Q: The target is a DUF3572 domain-containing protein from Alphaproteobacteria.

Target sequence: MNNHQAENIAIAALQYIAAHETYFDHFLASSGMEAEQIKHAITTVDFQISILDFICLDESLLLSFCQTAEIEPAEPYKAFQYLSYHN

Starting nanobody: QVQLQESGGGLVQAGGSLRLSCAVSGSIEFILIMGWYRQAPGKQREFVASILSSGRPKYRDSVKGRFTISRDNAKNTVYLQMNSLKPEDTAVYYCNADIRPSGGPPEIYDYWGQGTQVTVSS

Here is the predicted structure of the unmutated complex.
């Protein structure tokens, strides 16, 4: 796992969440953000950590994301740990 | 390489309708937000409507019930159906979108169209 891989997983997770109104609304509410702020936040490590944390807390969401993205179910948690440790 | 192109503007009598379109072209991974802003001469650009990738719309209060925003994800196109038009709606309407382009850094950028004129006569 490296920074580029972890960032890519975080951004793919955002794209997946943003396509689903209920999950997107819950993420925005829990983070205290408006959708219009995402373009300013997306490159920050704190935001990337928050997306990965959100998706990893819901097993159904996590598994459906990983199936769509064609990655192993462990990869989003590894990305979360990587970004949390190196930042 | 990402471009936004508005169409559908023109001259219409008060009480009439117009439908604006904005097509996004280029190398696109996804479009997070699409929307419309407007600017009348001598005034600041103001928000009109937006629609999230999830389909949730947002409207300026003064246009609620008269305007409807929608998007066609297959065509990367946003529409603004404007009904019951008033002279106060006269402005240049700008398409705006938050887009992650393909083939570069995994960032989301803010893009604007060139604008389309809407003129509502009494």
């Amino acid at each position: 796992m490296n920074n580029h891989q972890a960032e890519n997983i975080a951004i793919a997770a955002l794209q997946y969440i943003a396509a689903h109104e209920t999950y997107f609304d819950h993420f925005l509410a829990s983070s205290g953000m408006e959708a219009e702020q995402i373009k300013h936040a997306i490159t920050t490590v704190d935001f990337q950590i928050s997306i990965l944390d959100f998706i990893c807390l819901d097993e159904s969401l996590l598994l459906s994301f990983c199936q769509t993205a064609e990655i192993e179910p462990a990869e989003p948690y590894k990305a979360f740990q990587y970004l949390s440790y190196h930042n | 390489q990402v471009q936004l192109q508005e169409s559908g503007g023109g001259l219409v009598q008060a009480g009439g309708s117009l439908r604006l379109s904005c097509a996004v072209s280029g190398s696109i991974e996804f479009i997070l937000i699409m929307g419309w802003y407007r600017q009348a001469p001598g005034k600041q650009r103001e928000f009109v409507a937006s629609i999230l990738s999830s389909g949730r719309p947002k409207y300026r209060d003064s246009v609620k019930g008269r305007f409807t925003i929608s998007r066609d994800n297959a065509k990367n196109t946003v529409y603004l159906q404007m009904n019951s038009l008033k002279p106060e709606d006269t402005a240049v309407y700008y398409c705006n979108a938050d887009i992650r382009p393909s083939g570069g850094p995994p960032e989301i950028y803010d893009y604007w169209g060139q604008g389309t004129q809407v003129t509502v006569s009494s």

A: All structures and binding outcomes here are computed predictions, not measurements.

Q: Numbering each chain sequentially, the first trial makes L52R and S54G in the binder's CDR2. Leu52 rests against target Phe24 and Ala35, while Ser54 touches target Glu21 and shares a backbone hydrogen bond with Ala18. Where does the variant land relative to the start?

A: Far above it in the predictions, so it becomes the current lead. Arg52 keeps the packing and adds salt bridges to target Glu21 and Asp25, while Gly54 retains the backbone bond. Matching that acidic patch probably helps, though neither change is tested alone.

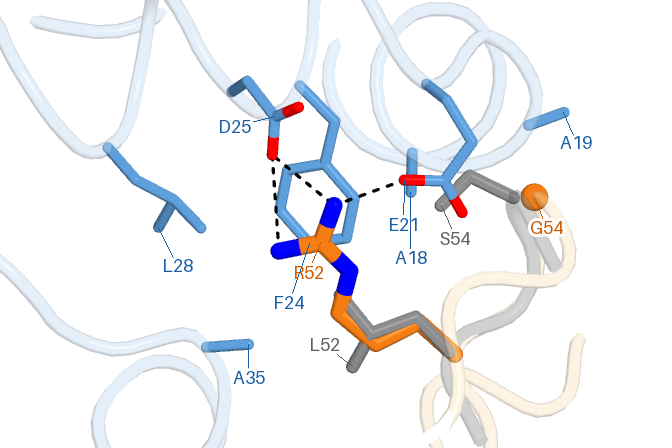
L52R and S54G, with old side chains gray, new ones orange, and target residues, including Glu21, Phe24 and Asp25, blue. Only one of the repeated predictions is pictured each time, with dashes for its possible hydrogen bonds; the text follows the consensus of the predictions, so the two can differ.

Q: R52N and G54A replace that bridging arginine and backbone-bonded glycine. Is predicted binding better, or not?

A: It's far worse, with no reliable placement of the binder. Asparagine is shorter and neutral, so it cannot form those salt bridges.

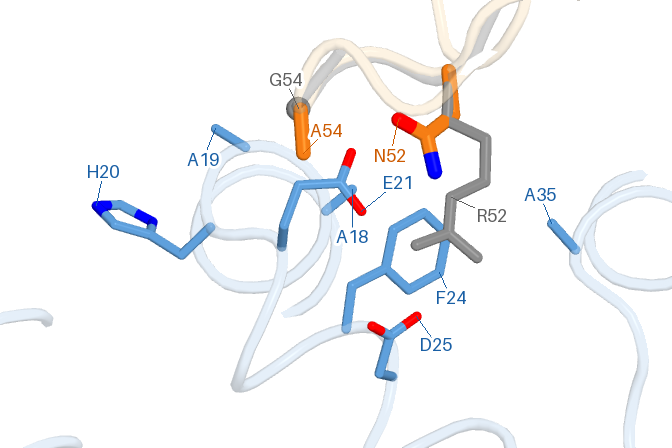
R52N and G54A near target Ala18, Glu21 and Asp25.

Q: R52H replaces the same arginine, and S53I a serine touching target Ala18. Is this variant predicted to bind more strongly?

A: No, much more weakly. His52 and Ile53 both pack against target Phe24, but position 52's salt bridges and binder Gly54's bond to Ala18 disappear. Packing apparently cannot compensate.

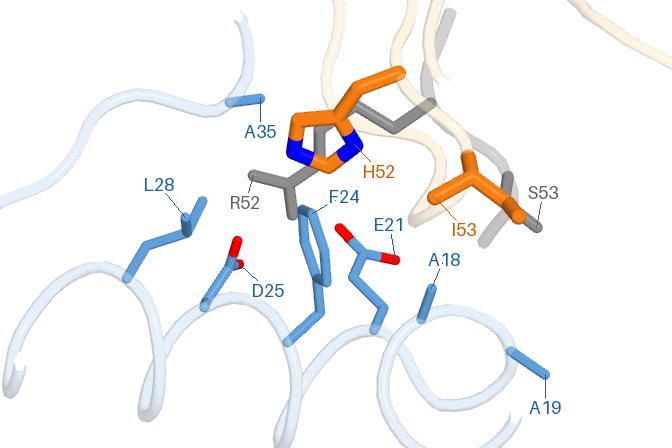
R52H and S53I near target Ala18, Phe24 and Ala35.

Q: E107R reverses a CDR3 charge beside Thr43, in a target loop. Where does it land against the current lead?

A: Above it, by prediction, and it is carried forward. Arg107 still touches Thr43. Binder Asp110 trades its salt bridge with target Lys39 for packing, and binder Leu32 and Arg52 lose contact with Phe24 and Ala35, respectively. These shifts don't explain the gain.

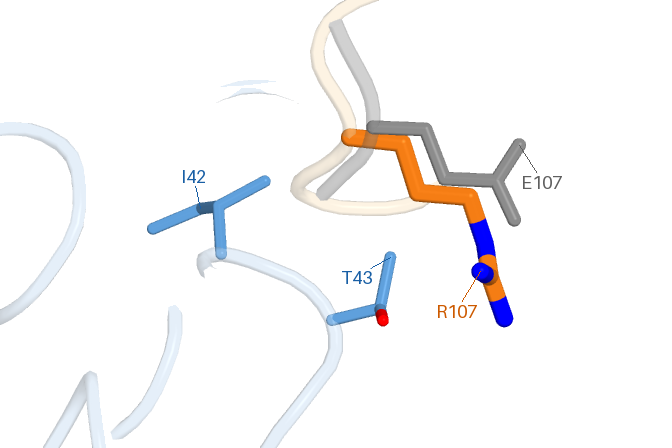
E107R beside target Ile42 and Thr43.

Q: D110Q replaces that aspartate lying against target Lys39. Is binding expected to improve, or not?

A: It's expected to be far worse, and no dependable pose emerges. A negative charge near the lysine may matter even without a salt bridge.

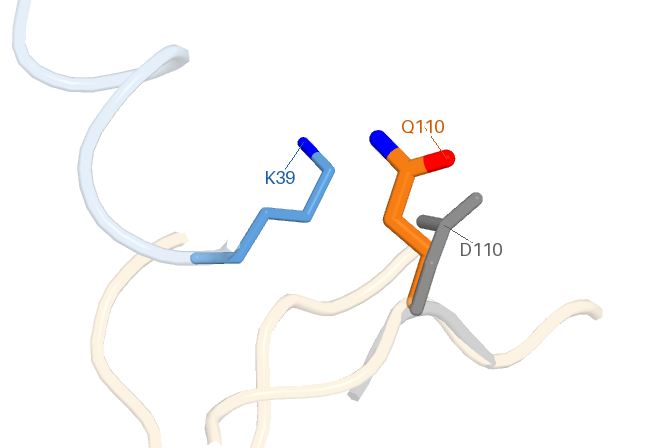
D110Q beside target Lys39.

Q: L32S replaces a CDR1 leucine touching target Ile38, and R56D an arginine salt-bridged to target Glu21 and Asp25. Is stronger binding predicted?

A: No, far weaker, with the pose uncertain. Serine offers less hydrophobic surface, and aspartate probably repels the acidic patch.

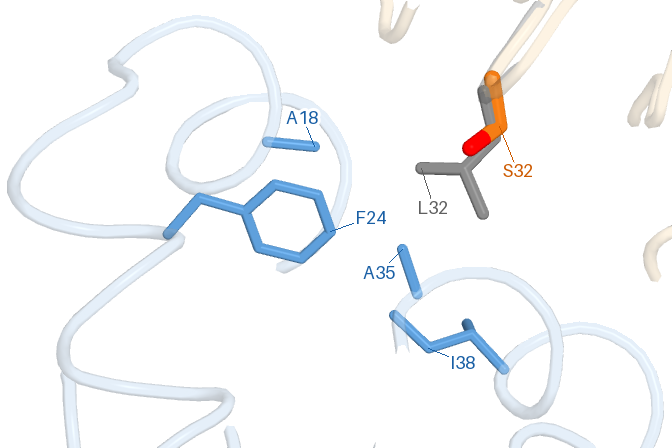
L32S near target Phe24 and Ile38.

Q: E29R changes a CDR1 glutamate that only grazes target Gln15. Where does it rank?

A: Far below the current lead in predicted binding, with no settled pose. Such a marginal contact doesn't explain the drop.

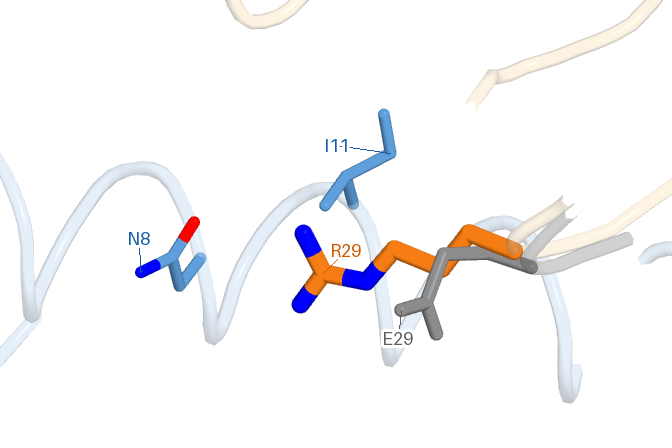
E29R near target Asn8 and Ile11.

Q: L32F enlarges the leucine against target Ile38, and G54H replaces the glycine whose backbone bonds to target Ala18 and Glu21. Is binding better?

A: No, it's computed to be much worse, and the contacts are unresolved. Either ring could crowd the interface.

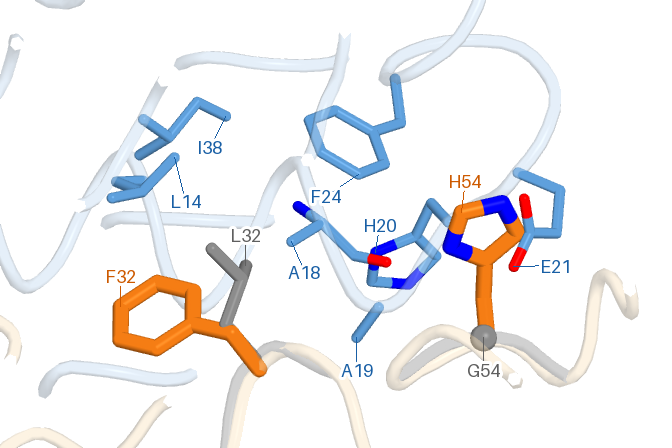
L32F and G54H near target Ala18, Glu21 and Ile38.

Q: D98K replaces a CDR3 aspartate salt-bridged to target Lys39. Is it predicted to bind more tightly?

A: No, far more weakly, without a convincing pose. An attractive pair likely becomes a repulsive one.

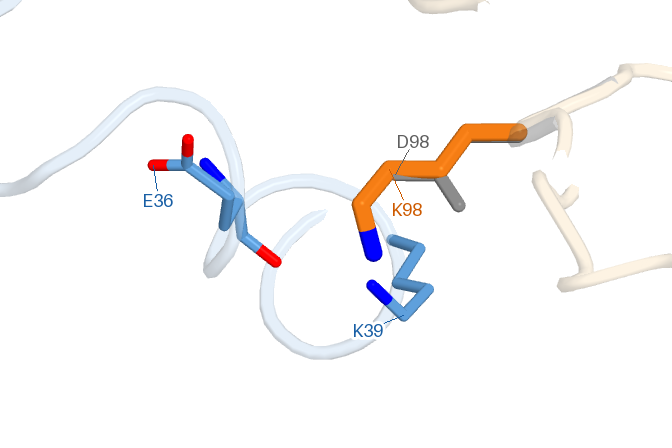
D98K near target Glu36 and Lys39.

Q: E29R returns with S53L, at positions that brush target Gln15 and rest on Ala18, respectively. Where does the pair land?

A: Far below the current lead, the predictions say, with no clear placement. E29R does that alone, so this reveals little about Leu53.

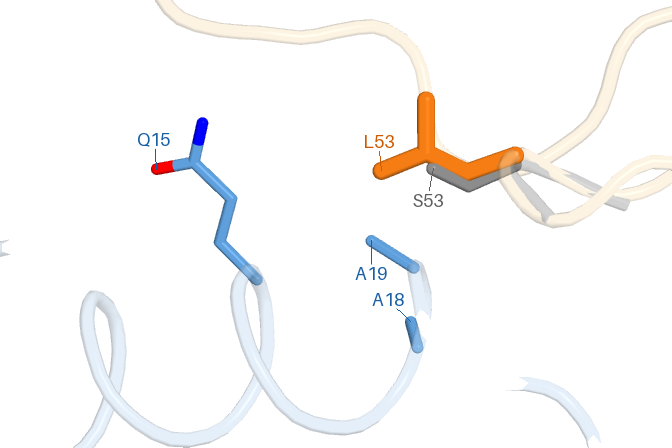
S53L near target Gln15, Ala18 and Ala19.

Q: R100K and D110G alter CDR3 residues touching target Ile11 and Lys39, respectively. Is modelled binding better, or not?

A: Much worse, and the binder's position is uncertain. Losing Asp110 may again be costly, though Lys100 could contribute.

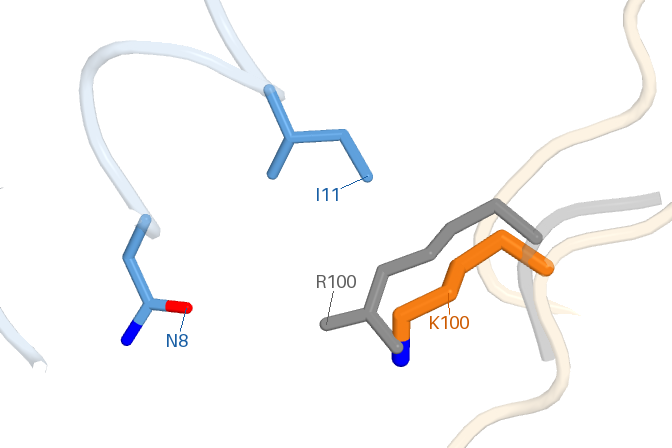
R100K near target Asn8 and Ile11.

Q: S53Y replaces the serine against target Ala18, and G54R the glycine bonded to Ala18 and Glu21. Is stronger binding expected?

A: No, far weaker, with no trustworthy pose. The loop may need glycine's small size or flexibility, but this trial cannot separate the changes.

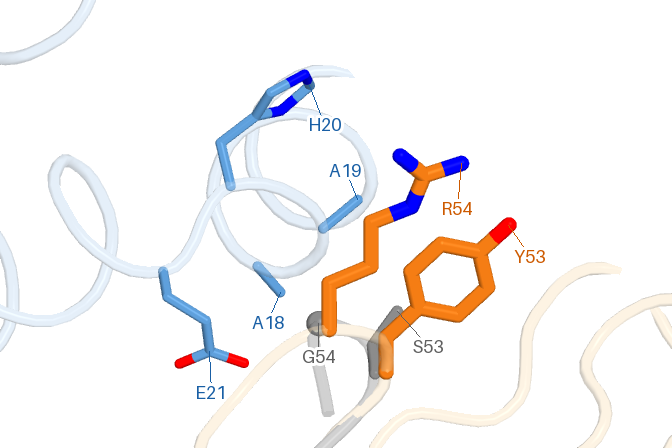
S53Y and G54R near target Ala18, Ala19 and Glu21.

Q: G54W replaces that glycine too, while R107A trims the arginine touching target Thr43. Where does this one fall?

A: Far below the current lead in the predictions, with unresolved contacts. Tryptophan plausibly cannot fit where the backbones meet, and losing Arg107 may also hurt.

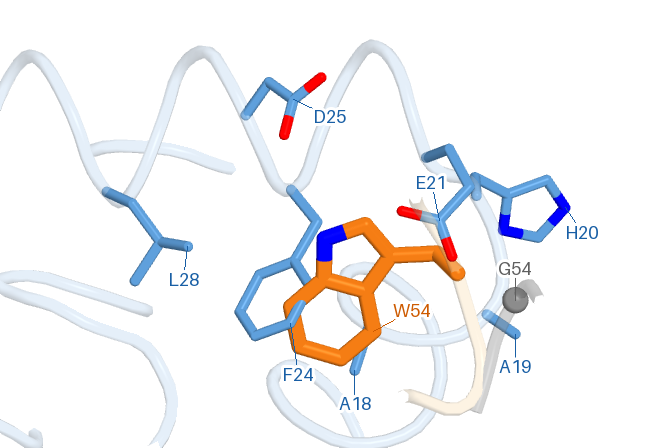
G54W near target Ala18, Glu21 and Phe24.

Q: R56Q neutralizes an arginine paired with target Glu21 and Asp25. Does predicted binding improve?

A: No, it's far worse, and no firm pose results. Glutamine can hydrogen-bond but cannot form salt bridges, suggesting that arginine's charge or reach matters.

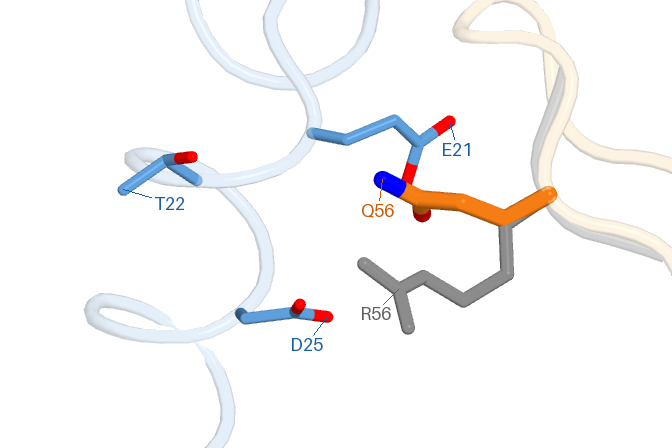
R56Q near target Glu21 and Asp25.

Q: F30I replaces a CDR1 ring lying on target Ile11 and Gln15. R52G removes the side chain contacting target Glu21, Phe24 and Asp25. Is tighter binding predicted?

A: No, much weaker, with no reliable arrangement. The missing salt bridges are a likely cause, although the ring may count too.

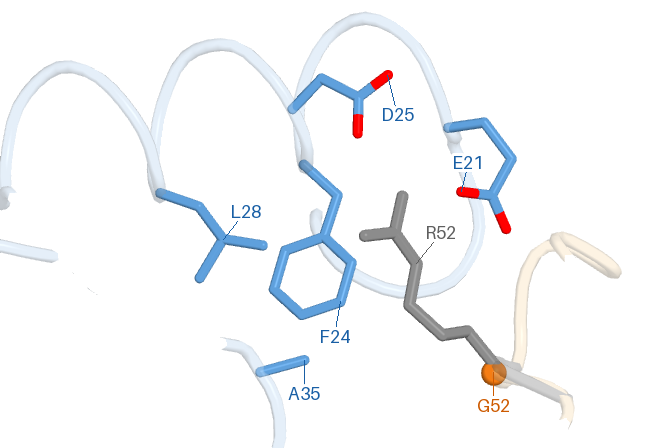
R52G near target Glu21, Phe24 and Asp25.

Q: S53Y replaces the serine on target Ala18, and P106I a CDR3 proline against target Glu7 and Ile11. Where does this variant land?

A: Above the current lead in predicted binding, so both changes stay. Tyr53 hydrogen-bonds to target Gln15 and packs against it, Ala18 and Ala19. Ile106 keeps proline's contacts and adds target Ile42 and Gln48. Broader packing probably outweighs binder Arg56's lost salt bridge to Glu21, though neither change can take sole credit. Since tyrosine fits here, G54R looks the likelier problem in their earlier pairing.

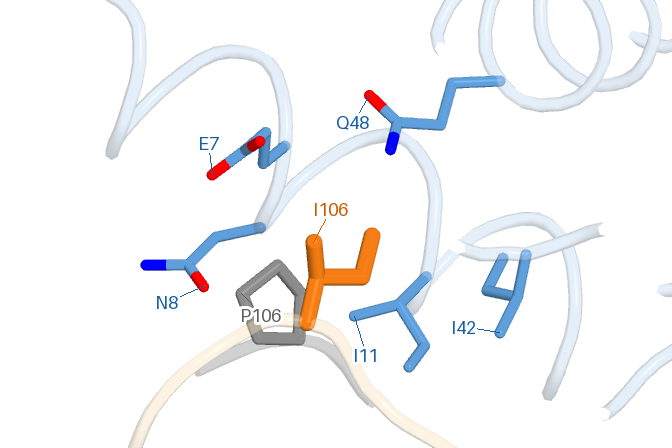
P106I among target Glu7, Ile11, Ile42 and Gln48.

Q: I106L reshapes that isoleucine, and L32D replaces the leucine on target Ile38. Is binding better, or not?

A: It's predicted to be far worse, with the pose in doubt. Burying a charge against Ile38 is probably costly, and Leu106's own effect is unknown.

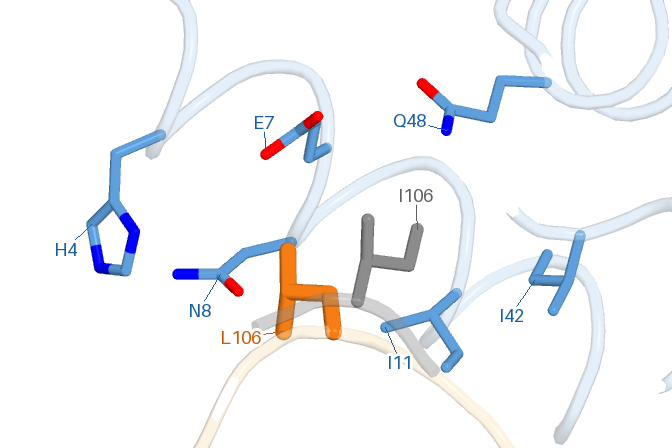
I106L near target Glu7, Ile11, Ile42 and Gln48.

Q: R52A alone shortens the arginine that bridges to target Glu21 and Asp25 and leans on Phe24. Is it predicted to bind more strongly?

A: No, far more weakly, with no dependable placement. This isolates Arg52's importance, probably as a source of both charge and packing.

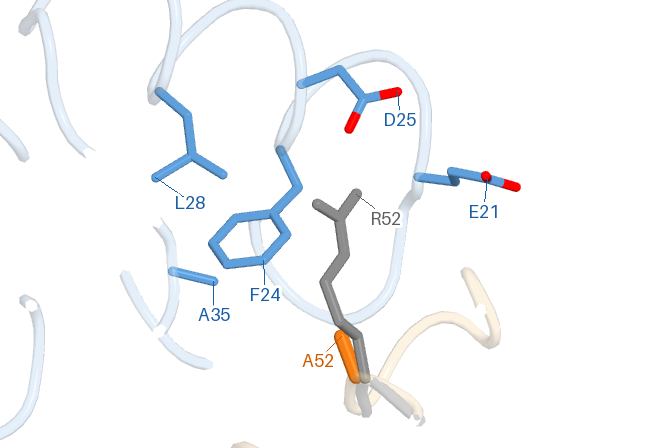
R52A near target Glu21, Phe24 and Asp25.

Q: F30L replaces the ring on target Ile11 and Gln15. R56K replaces an arginine that packs against target Glu21, bonds to it through the backbone and pairs with Asp25. Where do they land?

A: Far below the current lead, as computed. Lys56 keeps the backbone bond and salt bridge but loses the packing. Leu30 loses Ile11, and binder Tyr53 loses its hold on Gln15. Shape seems to matter even when charge and hydrophobic character are preserved.

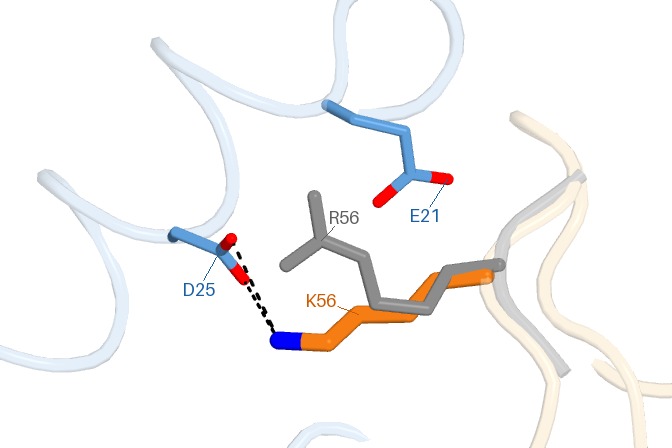
R56K beside target Glu21 and Asp25.

Q: Which design is best overall?

A: The one carrying L52R, S53Y, S54G, P106I and E107R, predicted to bind far better than the start: QVQLQESGGGLVQAGGSLRLSCAVSGSIEFILIMGWYRQAPGKQREFVASIRYGGRPKYRDSVKGRFTISRDNAKNTVYLQMNSLKPEDTAVYYCNADIRPSGGPIRIYDYWGQGTQVTVSS

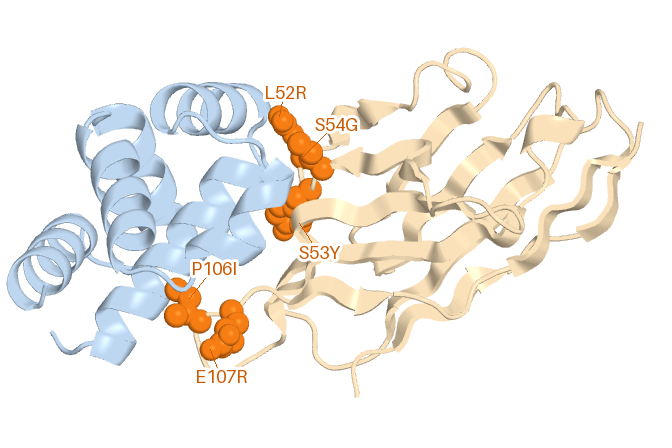
The final complex, with the target pale blue, the binder pale orange and side chains that differ from the start as orange spheres.

Q: What does this target want from a binder?

A: The predictions favor matched charges along its helices: binder Arg52 and Arg56 facing target Glu21 and Asp25, and binder Asp98 and Asp110 near target Lys39. Binder Lys58 also pairs with target Glu36, though no trial tests it.

They also favor well-fitted packing, with binder Phe30 on target Ile11 and Gln15, Leu32 on target Ile38, Tyr53 over target Gln15, Ala18 and Ala19, and Ile106 reaching target Ile42 and Gln48. Glycine suits binder position 54, where the backbones meet. Arginine is preferred to glutamate at 107, and the reverse at 29, for reasons the contacts leave open.

The predictions argue against neutralizing or reversing the matched charges. Bulk at binder position 54 and polar side chains at 32 also look worth avoiding, although that evidence comes only from paired changes.